# Design review of a minibinder against SqdX

The target was the SqdX protein from an unclassified Faecalibacterium.

Target sequence, possibly a single domain: MTVEDRQKCRAALWHWKLIERQTDPRNLSWAQALRRTAAYYERRDPIRAGILKERYRRHRTEEQVLEELHIGRTTYQKANTDLMSTLAVYAAQEGAL

Starting binder sequence: MIKIKVASKDRDKAVDIIVEALLKFYKQEGLDVMSAPYKLFYFNSDGEAVIVLEFEEPISEEREERLKKIVKETLREKLGQ

Backbone model:
């Protein structure tokens, strides 16, 4: 995953609530990629599902997320990297990347 | 940089209202959020939130004023503010 791709994935995660609600065709691929990313973790990984919800949909600070999920920064950083990698795969499949 | 006072003790509600305003703004201006991304910071003191919006690329003064108007209207609609 290139630096540019990682930056786009981070932007898509942060702006998820707008992307899913916009009717702009330019965001349909990102909306689907985000939906697939969330579905992948929903029943598989409560930490990664929790980060998607608390960090990216609710815009909580990283410290609030660590506290809410009872995880450390290293665990958070690894999970966050995995989230962006999964999103990148789906985004490429959907044509957003 | 745009500083917004929100009369709400509920952080999630305050953020949701501002995101709703941003959705209206992007639609009105014909902007794609992926091409004009924002940053949002939240601060709370004594039941009043201050939300700070920044754009990675500065928006025009005219667009900023239109955004402020949308925010004011959305706050009035959702909070009676």
């Amino acid at each position: 995953m290139t630096v540019e791709d990682r930056q786009k994935c981070r932007a898509a995660l942060w702006h998820w609530k707008l992307i899913e609600r916009q009717t702009d065709p330019r965001n349909l691929s990102w909306a689907q990629a985000l939906r697939r990313t969330a579905a992948y973790y929903e029943r598989r990984d409560p930490i990664r599902a929790g980060i998607l919800k608390e960090r990216y949909r609710r815009h909580r600070t990283e410290e609030q997320v660590l506290e809410e999920l009872h995880i450390g920064r290293t665990t958070y950083q690894k999970a966050n990297t995995d989230l962006m990698s999964t999103l990148a795969v789906y985004a490429a499949q959907e044509g957003a990347l | 940089m745009i500083k917004i006072k929100v009369a709400s003790k509920d952080r999630d509600k305050a953020v949701d209202i501002i995101v709703e305003a941003l959705l209206k703004f992007y639609k009105q201006e014909g902007l794609d959020v992926m091409s004009a991304p924002y940053k949002l910071f939240y601060f709370n003191s004594d039941g009043e939130a201050v939300i700070v919006l920044e754009f990675e690329e500065p928006i025009s003064e005219e667009r900023e004023e239109r955004l402020k108007k949308i925010v004011k209207e959305t706050l009035r609609e959702k909070l009676g503010q």

None of these binders was made or assayed, so every structure and outcome is a prediction.

## 1. Proline in place of Tyr26

Tyr26, in the binder's first helix, lay against target Leu18. With proline there, the variant ranked worse than the starting design, which remained the reference. No reliable binding pose emerged. Proline removes both the aromatic ring and a backbone hydrogen-bond donor, so lost packing or a disturbed helix could have been responsible.

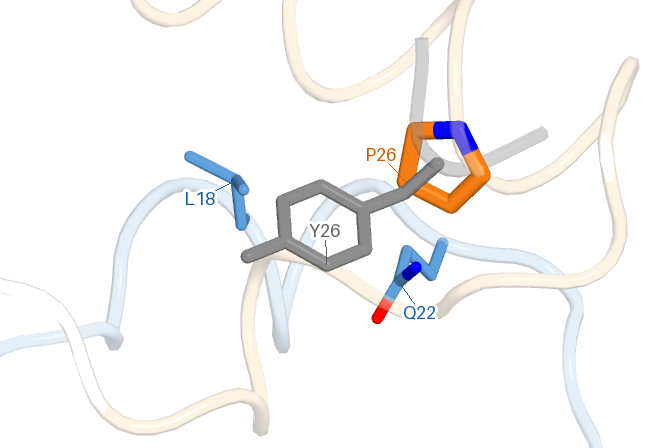
Proline (orange) in place of binder Tyr26 (gray), overlaid on the reference pose, with target Leu18 and Gln22 in blue. Throughout, dashed lines are the polar contacts of just the one model drawn; a bond that most other predictions lack is treated as absent in the text.

## 2. Valine in place of Met34

Met34 reached from a binder loop to target Ala11, Ala12, Ile19 and Trp30. The valine variant ranked lower than the reference and could not be placed on the target with confidence. Although hydrophobic, valine is short and branched, and it probably could not reach this nonpolar patch as methionine had.

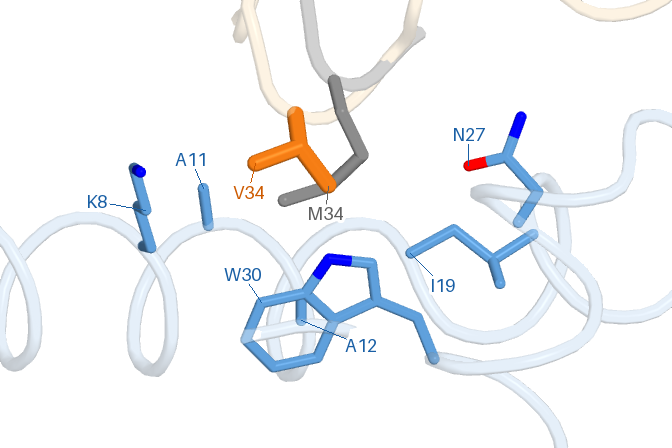
Valine in place of binder Met34, with target Ala11, Ala12, Ile19 and Trp30.

## 3. Alanine in place of Arg11

Arg11, in the binder's first helix, donated a hydrogen bond to the backbone of target His59. Trimming it to alanine left the ranking about the same, and the reference was kept.

Ala11 had no consistent partner. Binder Val15 and Tyr38 lost their packing against target His59, while binder Val19 and Leu23 picked up target Lys17 and Leu18, respectively. Either the hydrogen bond contributed little or the new packing made up for it.

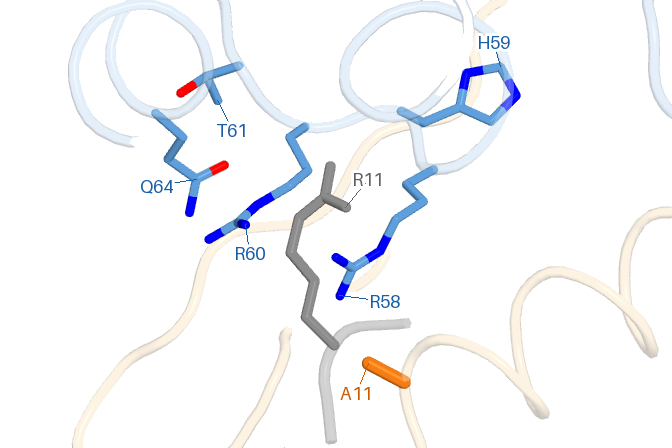
Alanine in place of binder Arg11, near target Arg58, His59 and Arg60.

## 4. Tryptophan in place of Leu31

The binder's loop residue Leu31 only grazed target Gln22 and Arg26. With tryptophan there, the design was expected to be a weaker binder than the reference. Its pose was uncertain, and leucine's marginal contacts do not explain the decline. The large ring may have disturbed the shape of the loop.

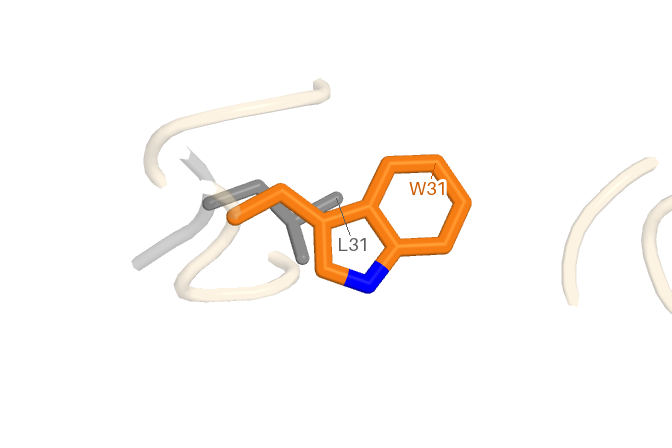
Tryptophan in place of binder Leu31, with no target residue near enough to show.

## 5. Aspartate in place of Met34

This replacement put aspartate where binder Met34 had rested against target Ala11, Ala12, Ile19 and Trp30. It ranked worse than the reference and gave no dependable model of the complex. Burying a carboxylate among nonpolar groups is costly, and aspartate also shares valine's short reach. Both results suggest that the starting loop relied on a long hydrophobic side chain here.

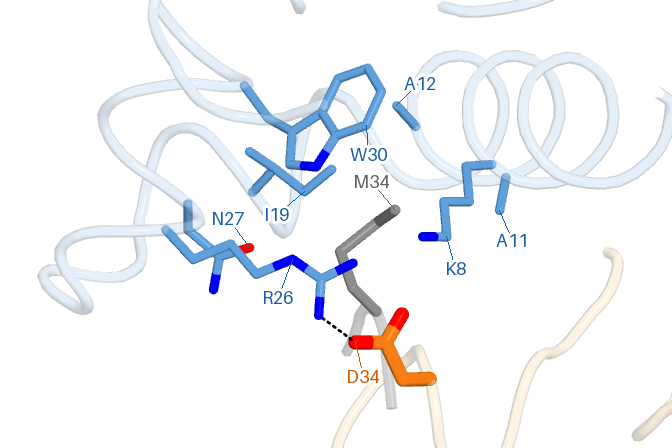
Aspartate in place of binder Met34, with target Ala11, Ala12, Ile19, Arg26 and Trp30.

## 6. Lysine in place of Asp16, serine in place of Leu31 and glutamine in place of Asp32

Asp16, in the binder's first helix, formed a salt bridge with target Lys17. In the binder's loop, Leu31 brushed target Gln22 and Arg26, while Asp32 leaned on target Arg26 and hydrogen-bonded to target Asn27. The combined variant ranked lower than the reference.

Its placement was unresolved. Losing acidic groups beside a basic surface, and setting a lysine opposite target Lys17, plausibly hurt, but the effects of the replacements could not be separated.

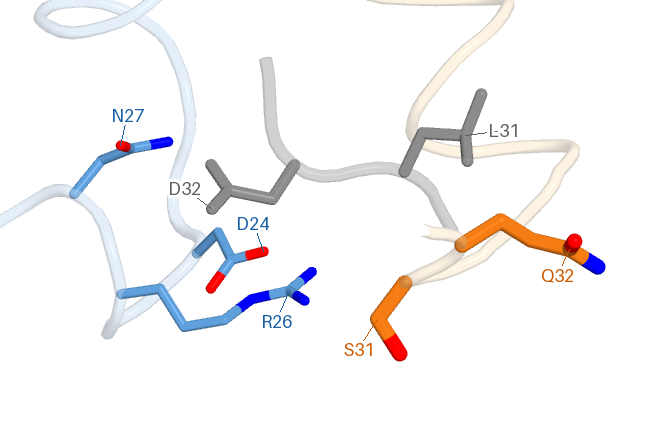
Glutamine in place of binder Asp32 and serine in place of Leu31, overlaid on the reference pose beside target Asp24, Arg26 and Asn27.

## 7. Glutamate in place of Arg11, tyrosine in place of Glu20 and valine in place of Met34

In the binder's first helix, Arg11 bonded to the backbone of target His59 and Glu20 paired with target Arg21. Loop residue Met34 covered the patch around target Ile19 and Trp30. Replacing all three gave a variant that ranked worse, with no trustworthy pose. Valine at position 34 had been unfavorable alone and might have sufficed, so little could be learned about the other two replacements.

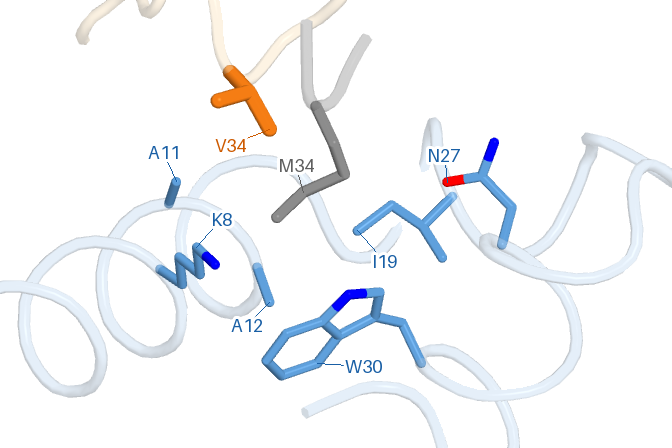
Valine in place of binder Met34, with target Lys8, Ala11, Ala12, Ile19 and Trp30.

## 8. Alanine in place of Val33

Val33, in the binder's loop, sat against target His15 and Leu18. Shortening it to alanine was expected to make a weaker binder than the reference. The prediction did not settle on a binding mode. A lone methyl group probably left too little nonpolar surface against the target helix.

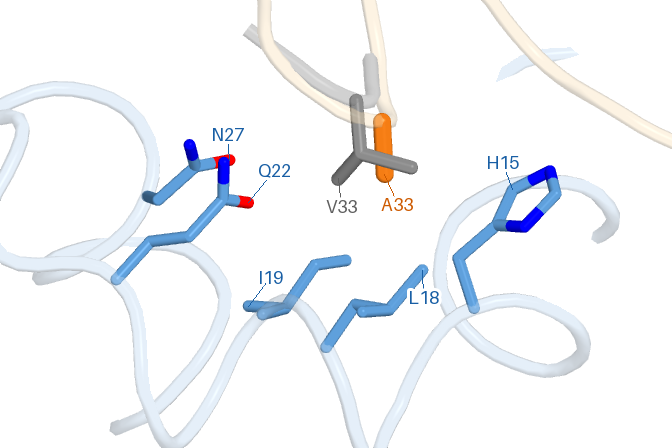
Alanine in place of binder Val33, with target His15, Leu18 and Ile19.

## 9. Serine in place of Asp16

Binder Asp16, the helix residue salt-bridged to target Lys17, was now replaced alone. The serine variant ranked lower than the reference, and its position on the target was uncertain. Serine is polar but uncharged, so loss of the charge pair is the likely cause. That reading also fits variant 6, which carried lysine here.

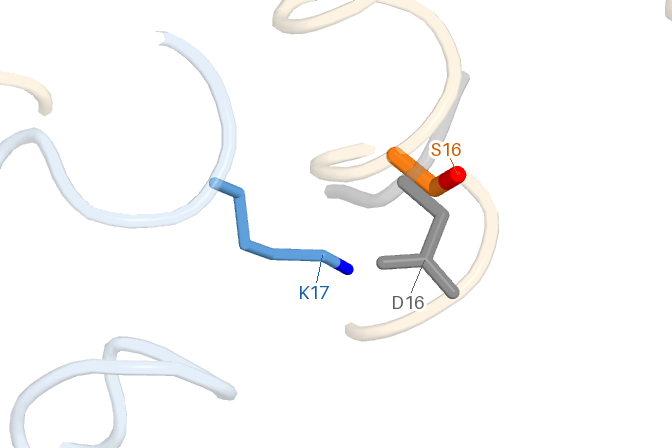
Serine in place of binder Asp16, with target Lys17.

## 10. Glutamate in place of Asp32

Asp32, in the binder's loop, contacted target Arg26 and hydrogen-bonded to target Asn27. The glutamate variant ranked about level with the reference and was not adopted.

Glu32 lay against target Asp24, Arg26 and Asn27 without the hydrogen bond. Binder Asp12 lost its salt bridge to target Arg60, and binder Tyr38 its contact with target His59. The longer side chain may have been tolerated because it preserved the negative charge.

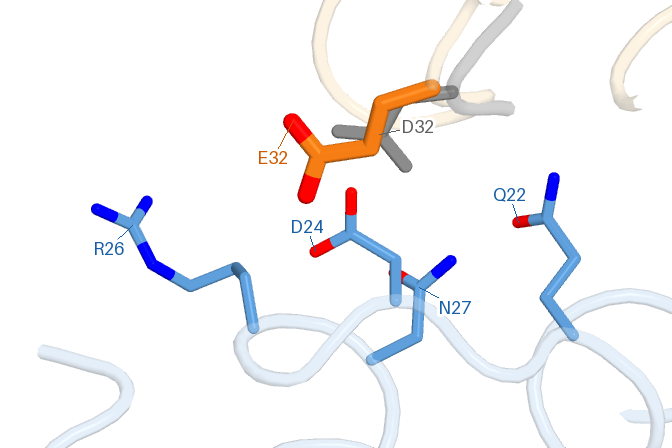
Glutamate in place of binder Asp32, with target Asp24, Arg26 and Asn27.

## 11. Arginine in place of Glu20

Glu20, in the binder's first helix, formed a salt bridge with target Arg21. Reversing its charge with arginine produced a variant that ranked worse than the reference. No credible pose was found. The simplest inference is that an attraction had become a repulsion between neighboring arginines.

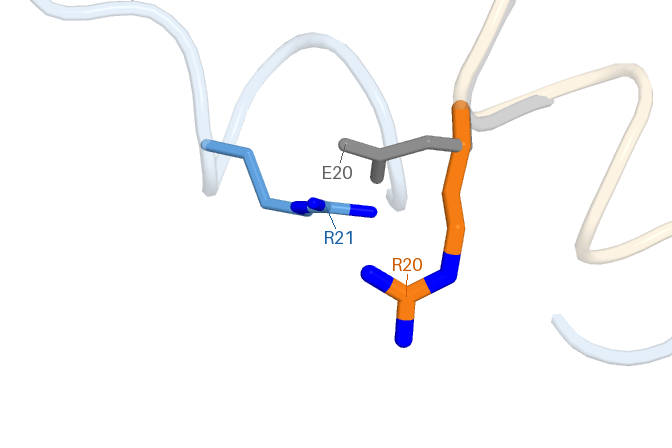
Arginine in place of binder Glu20, overlaid on the reference pose beside target Arg21.

## 12. Tryptophan in place of Val33

This variant put a large aromatic ring at the binder loop position where valine touched target His15 and Leu18. It ranked far better and became the reference.

Trp33 kept those partners, extended to target Ala11, Ala12, Ile19 and Trp30, and hydrogen-bonded to target Asn27. The pose shifted: binder Arg11 left the backbone of target His59 to lie against the like-charged target Arg58, and binder Val19 met target Lys17. Binder Asp12 and Val15 lost their contacts with target Arg60 and His59, respectively.

The indole probably filled a hydrophobic pocket that valine had only edged into, while also offering a polar NH group. The order of alanine, valine and tryptophan fits a preference for fuller packing here.

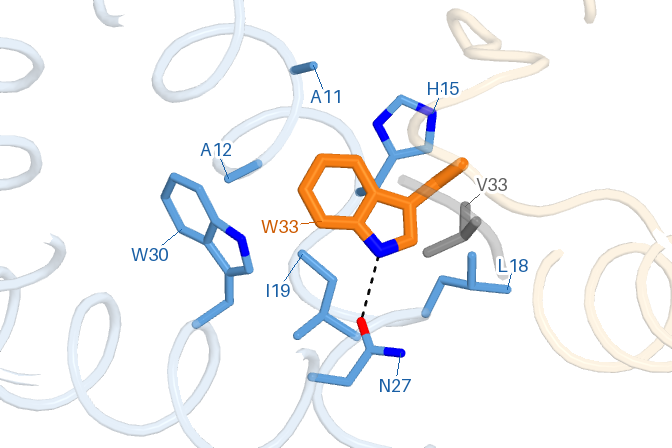
Tryptophan in place of binder Val33, among target Ala11, Ala12, His15, Leu18, Ile19, Asn27 and Trp30.

## 13. Glutamate in place of Lys39

Lys39, on the binder's second strand, made only glancing contact with target Trp14. With glutamate there, the variant ranked lower than the new reference and was set aside.

Glu39 found no lasting partner, although binder Val15 gained packing against target His59 and binder Tyr38 against target Leu18. These contacts do not account for the decline.

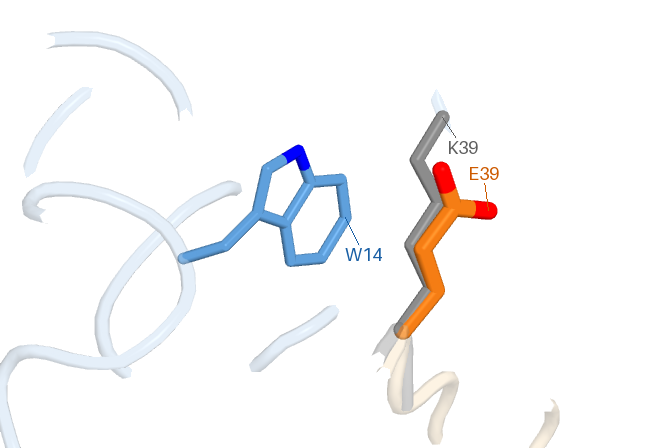
Glutamate in place of binder Lys39, with target Trp14.

## 14. Methionine in place of Leu40

Leu40, also on the binder's second strand, rested against target His59 and hydrogen-bonded to it through its own backbone. Methionine made no appreciable difference to the ranking, so the reference stood.

Met40 preserved both interactions, and binder Tyr38 gained contact with target Leu18. The backbone bond needs no particular side chain, and methionine apparently packed about as well as leucine.

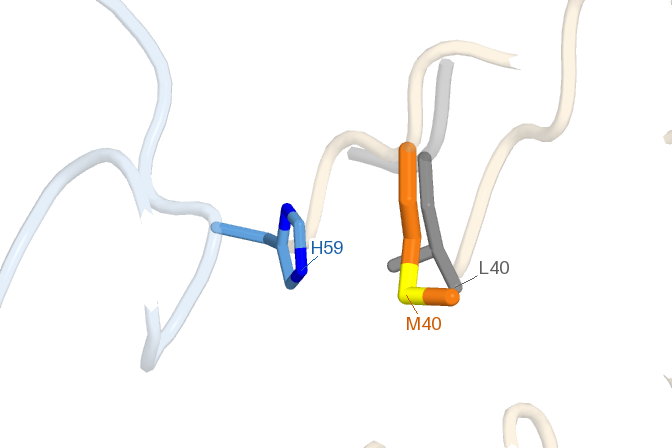
Methionine in place of binder Leu40, with target His59.

## 15. Isoleucine in place of Glu20, arginine in place of Tyr38 and isoleucine in place of Leu40

In the reference, the binder's helix residue Glu20 lay against target Arg21. Its strand residues Tyr38 and Leu40 engaged target His15 and His59, respectively, through both packing and backbone hydrogen bonds. The triple variant was expected to be a far weaker binder.

Ile20, Arg38 and Ile40 merely skimmed target Arg21, Gln7 and Trp14, in that order. Binder Tyr42 also lost its backbone pairing with target His59. The strand seems to have disengaged, outweighing gains such as binder Tyr26 packing against target His15, but no single replacement could be blamed.

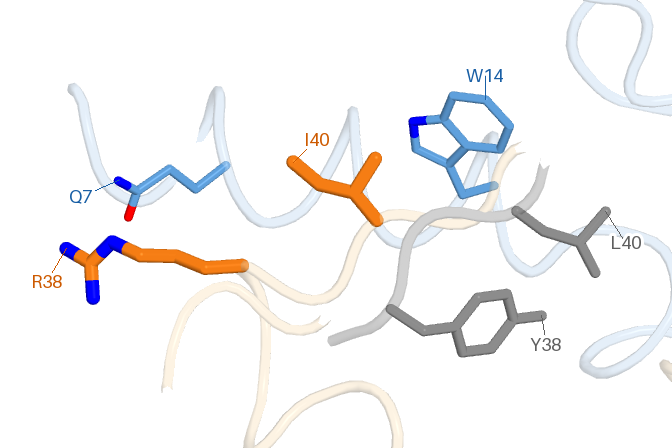
Arginine in place of binder Tyr38 and isoleucine in place of Leu40, with the reference binder overlaid on the new pose near target Gln7 and Trp14.

## 16. Tyrosine in place of Ala36, isoleucine in place of Pro37 and glutamate in place of Lys39

In the binder's loop, Ala36 had no regular target contact and Pro37 just reached target His15. On the adjoining strand, Lys39 grazed target Trp14. The variant ranked higher, and all three replacements were carried into the reference.

Tyr36 lightly touched target Ala11 and His15, Ile37 settled against target Arg10, Ala11 and Trp14, and Glu39 formed a salt bridge with target Arg55. Binder Tyr26 gained packing and a hydrogen bond with target His15, while binder Tyr38 lost its backbone bond to that residue and binder Glu20 came away from target Arg21.

Glutamate alone had ranked lower in variant 13, so context mattered. The altered loop may have positioned it for the salt bridge, or the new packing may have supplied the gain.

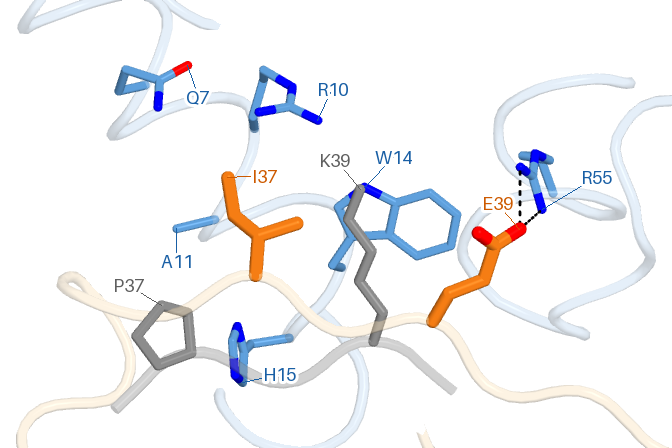
Isoleucine in place of binder Pro37 and glutamate in place of Lys39, with target Arg10, Ala11, Trp14, His15 and Arg55.

## 17. Tryptophan in place of Glu39

The binder's strand residue Glu39, now paired with target Arg55, was exchanged for tryptophan. This variant ranked far worse than the reference.

Trp39 lay against target Trp14, His15 and His59 and made a backbone hydrogen bond to that tryptophan, but the salt bridge was gone. So were the bridge from binder Asp32 to target Arg26 and the packing of binder Tyr26 and Ile37 against target His15 and Arg10. The added aromatic surface apparently could not repay those losses.

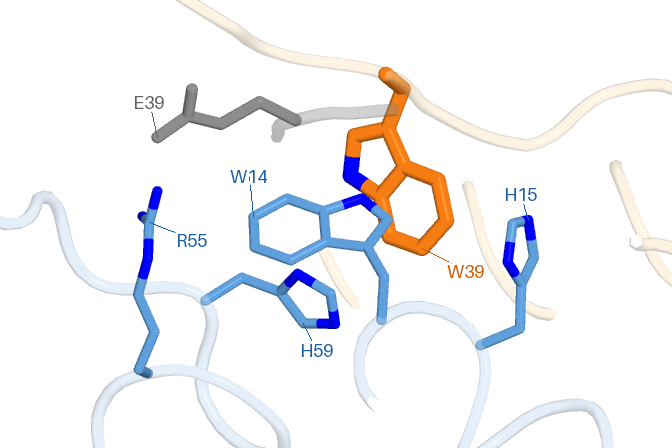
Tryptophan in place of binder Glu39, with target Trp14, His15, Arg55 and His59.

## 18. Aspartate in place of Phe41

Phe41, farther along the binder's second strand, rested on target Thr61. The aspartate variant was expected to be a stronger binder and took over as the reference.

Asp41 kept that contact and joined binder Glu39 in pairing with target Arg55. Binder Arg11 gained packing against target Arg58 and a hydrogen bond to its backbone, and the backbone of binder Tyr38 bonded to target Trp14. A small acid probably complemented this basic region better than a phenyl ring had.

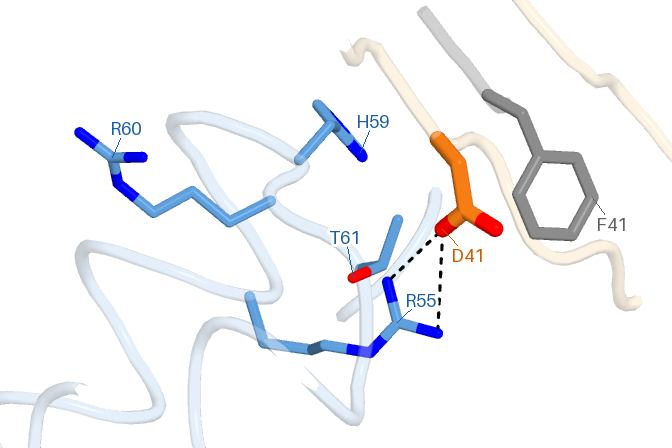
Aspartate in place of binder Phe41, with target Arg55, His59, Arg60 and Thr61.

## 19. Valine in place of Trp33, methionine in place of Tyr38 and leucine in place of Ile59

Binder Trp33 occupied the pocket around target Ile19 and Trp30. Binder Tyr38 lay against target Trp14 and His15 and hydrogen-bonded with the former, while binder Ile59, in a loop, had no persistent target contact. The variant ranked far lower, leaving the reference unchanged.

Val33 touched target His15, Leu18 and Gln22 and made a backbone bond to the histidine, but missed the rest of the pocket. Met38 engaged target His15 without Trp14, and Leu59 still had no partner. Binder Asp32 lost its salt bridge to target Arg26, although binder Glu20 regained one with target Arg21. Variant 12 points to the missing indole as a likely contributor, though its share was not isolated here.

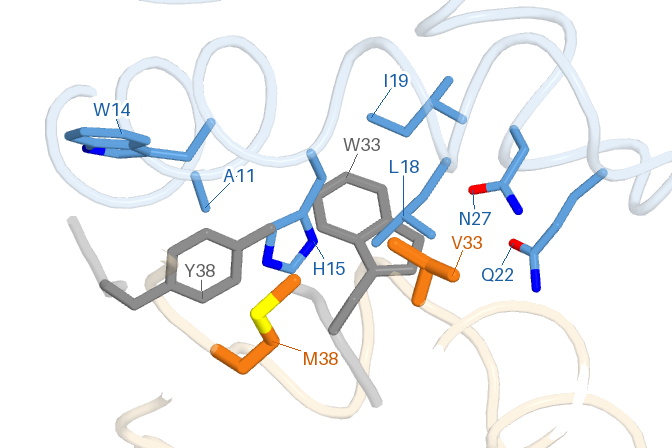
Valine in place of binder Trp33 and methionine in place of Tyr38, with target Trp14, His15, Leu18, Ile19 and Gln22.

## The best design and what the predictions favor

Variant 18 was the best overall and ranked far better than the starting design, with a confidently predicted interface. It carried tryptophan in place of Val33, tyrosine in place of Ala36, isoleucine in place of Pro37, glutamate in place of Lys39 and aspartate in place of Phe41.

Final binder sequence: MIKIKVASKDRDKAVDIIVEALLKFYKQEGLDWMSYIYELDYFNSDGEAVIVLEFEEPISEEREERLKKIVKETLREKLGQ

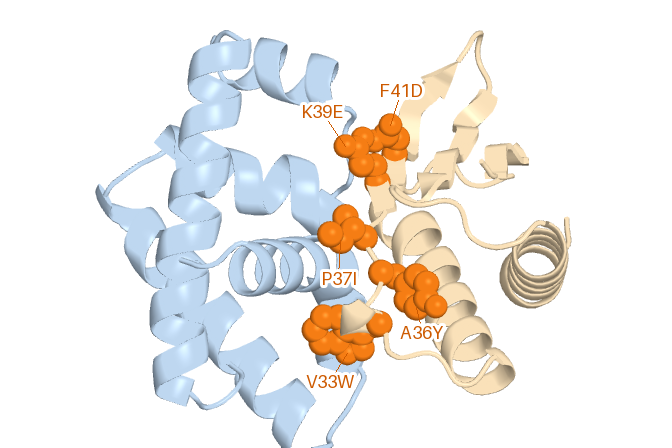
The final complex, with the target in pale blue, the binder in pale orange and the replaced side chains as orange spheres.

Above all, the predictions favor a large aromatic anchor at binder position 33, where tryptophan fitted among target Ala11, Ala12, His15, Leu18, Ile19 and Trp30. Around it they favor a long hydrophobic residue at 34 and retention of Tyr26, although only proline was tried there. Either acid served at 32, beside target Arg26.

They also favor binder acids facing the target's basic residues: at 16 for Lys17, at 39 and 41 for Arg55 and, in the starting pose, at 20 for Arg21. Glu39 found its partner only once Tyr36 and Ile37 were present, so those three are best kept together. The binder's second strand appears to need its backbone bonds from positions 40 and 42 to target His59, with leucine or methionine at 40, and Tyr38 lying against target Trp14 and His15.

The predictions disfavor proline at binder position 26, short side chains at 33 or 34, loss of the acid at 16, arginine at 20 and combinations that loosen the strand. Bulk was no general remedy: tryptophan ranked higher at 33, where it had a pocket to fill, and lower at both 31 and 39.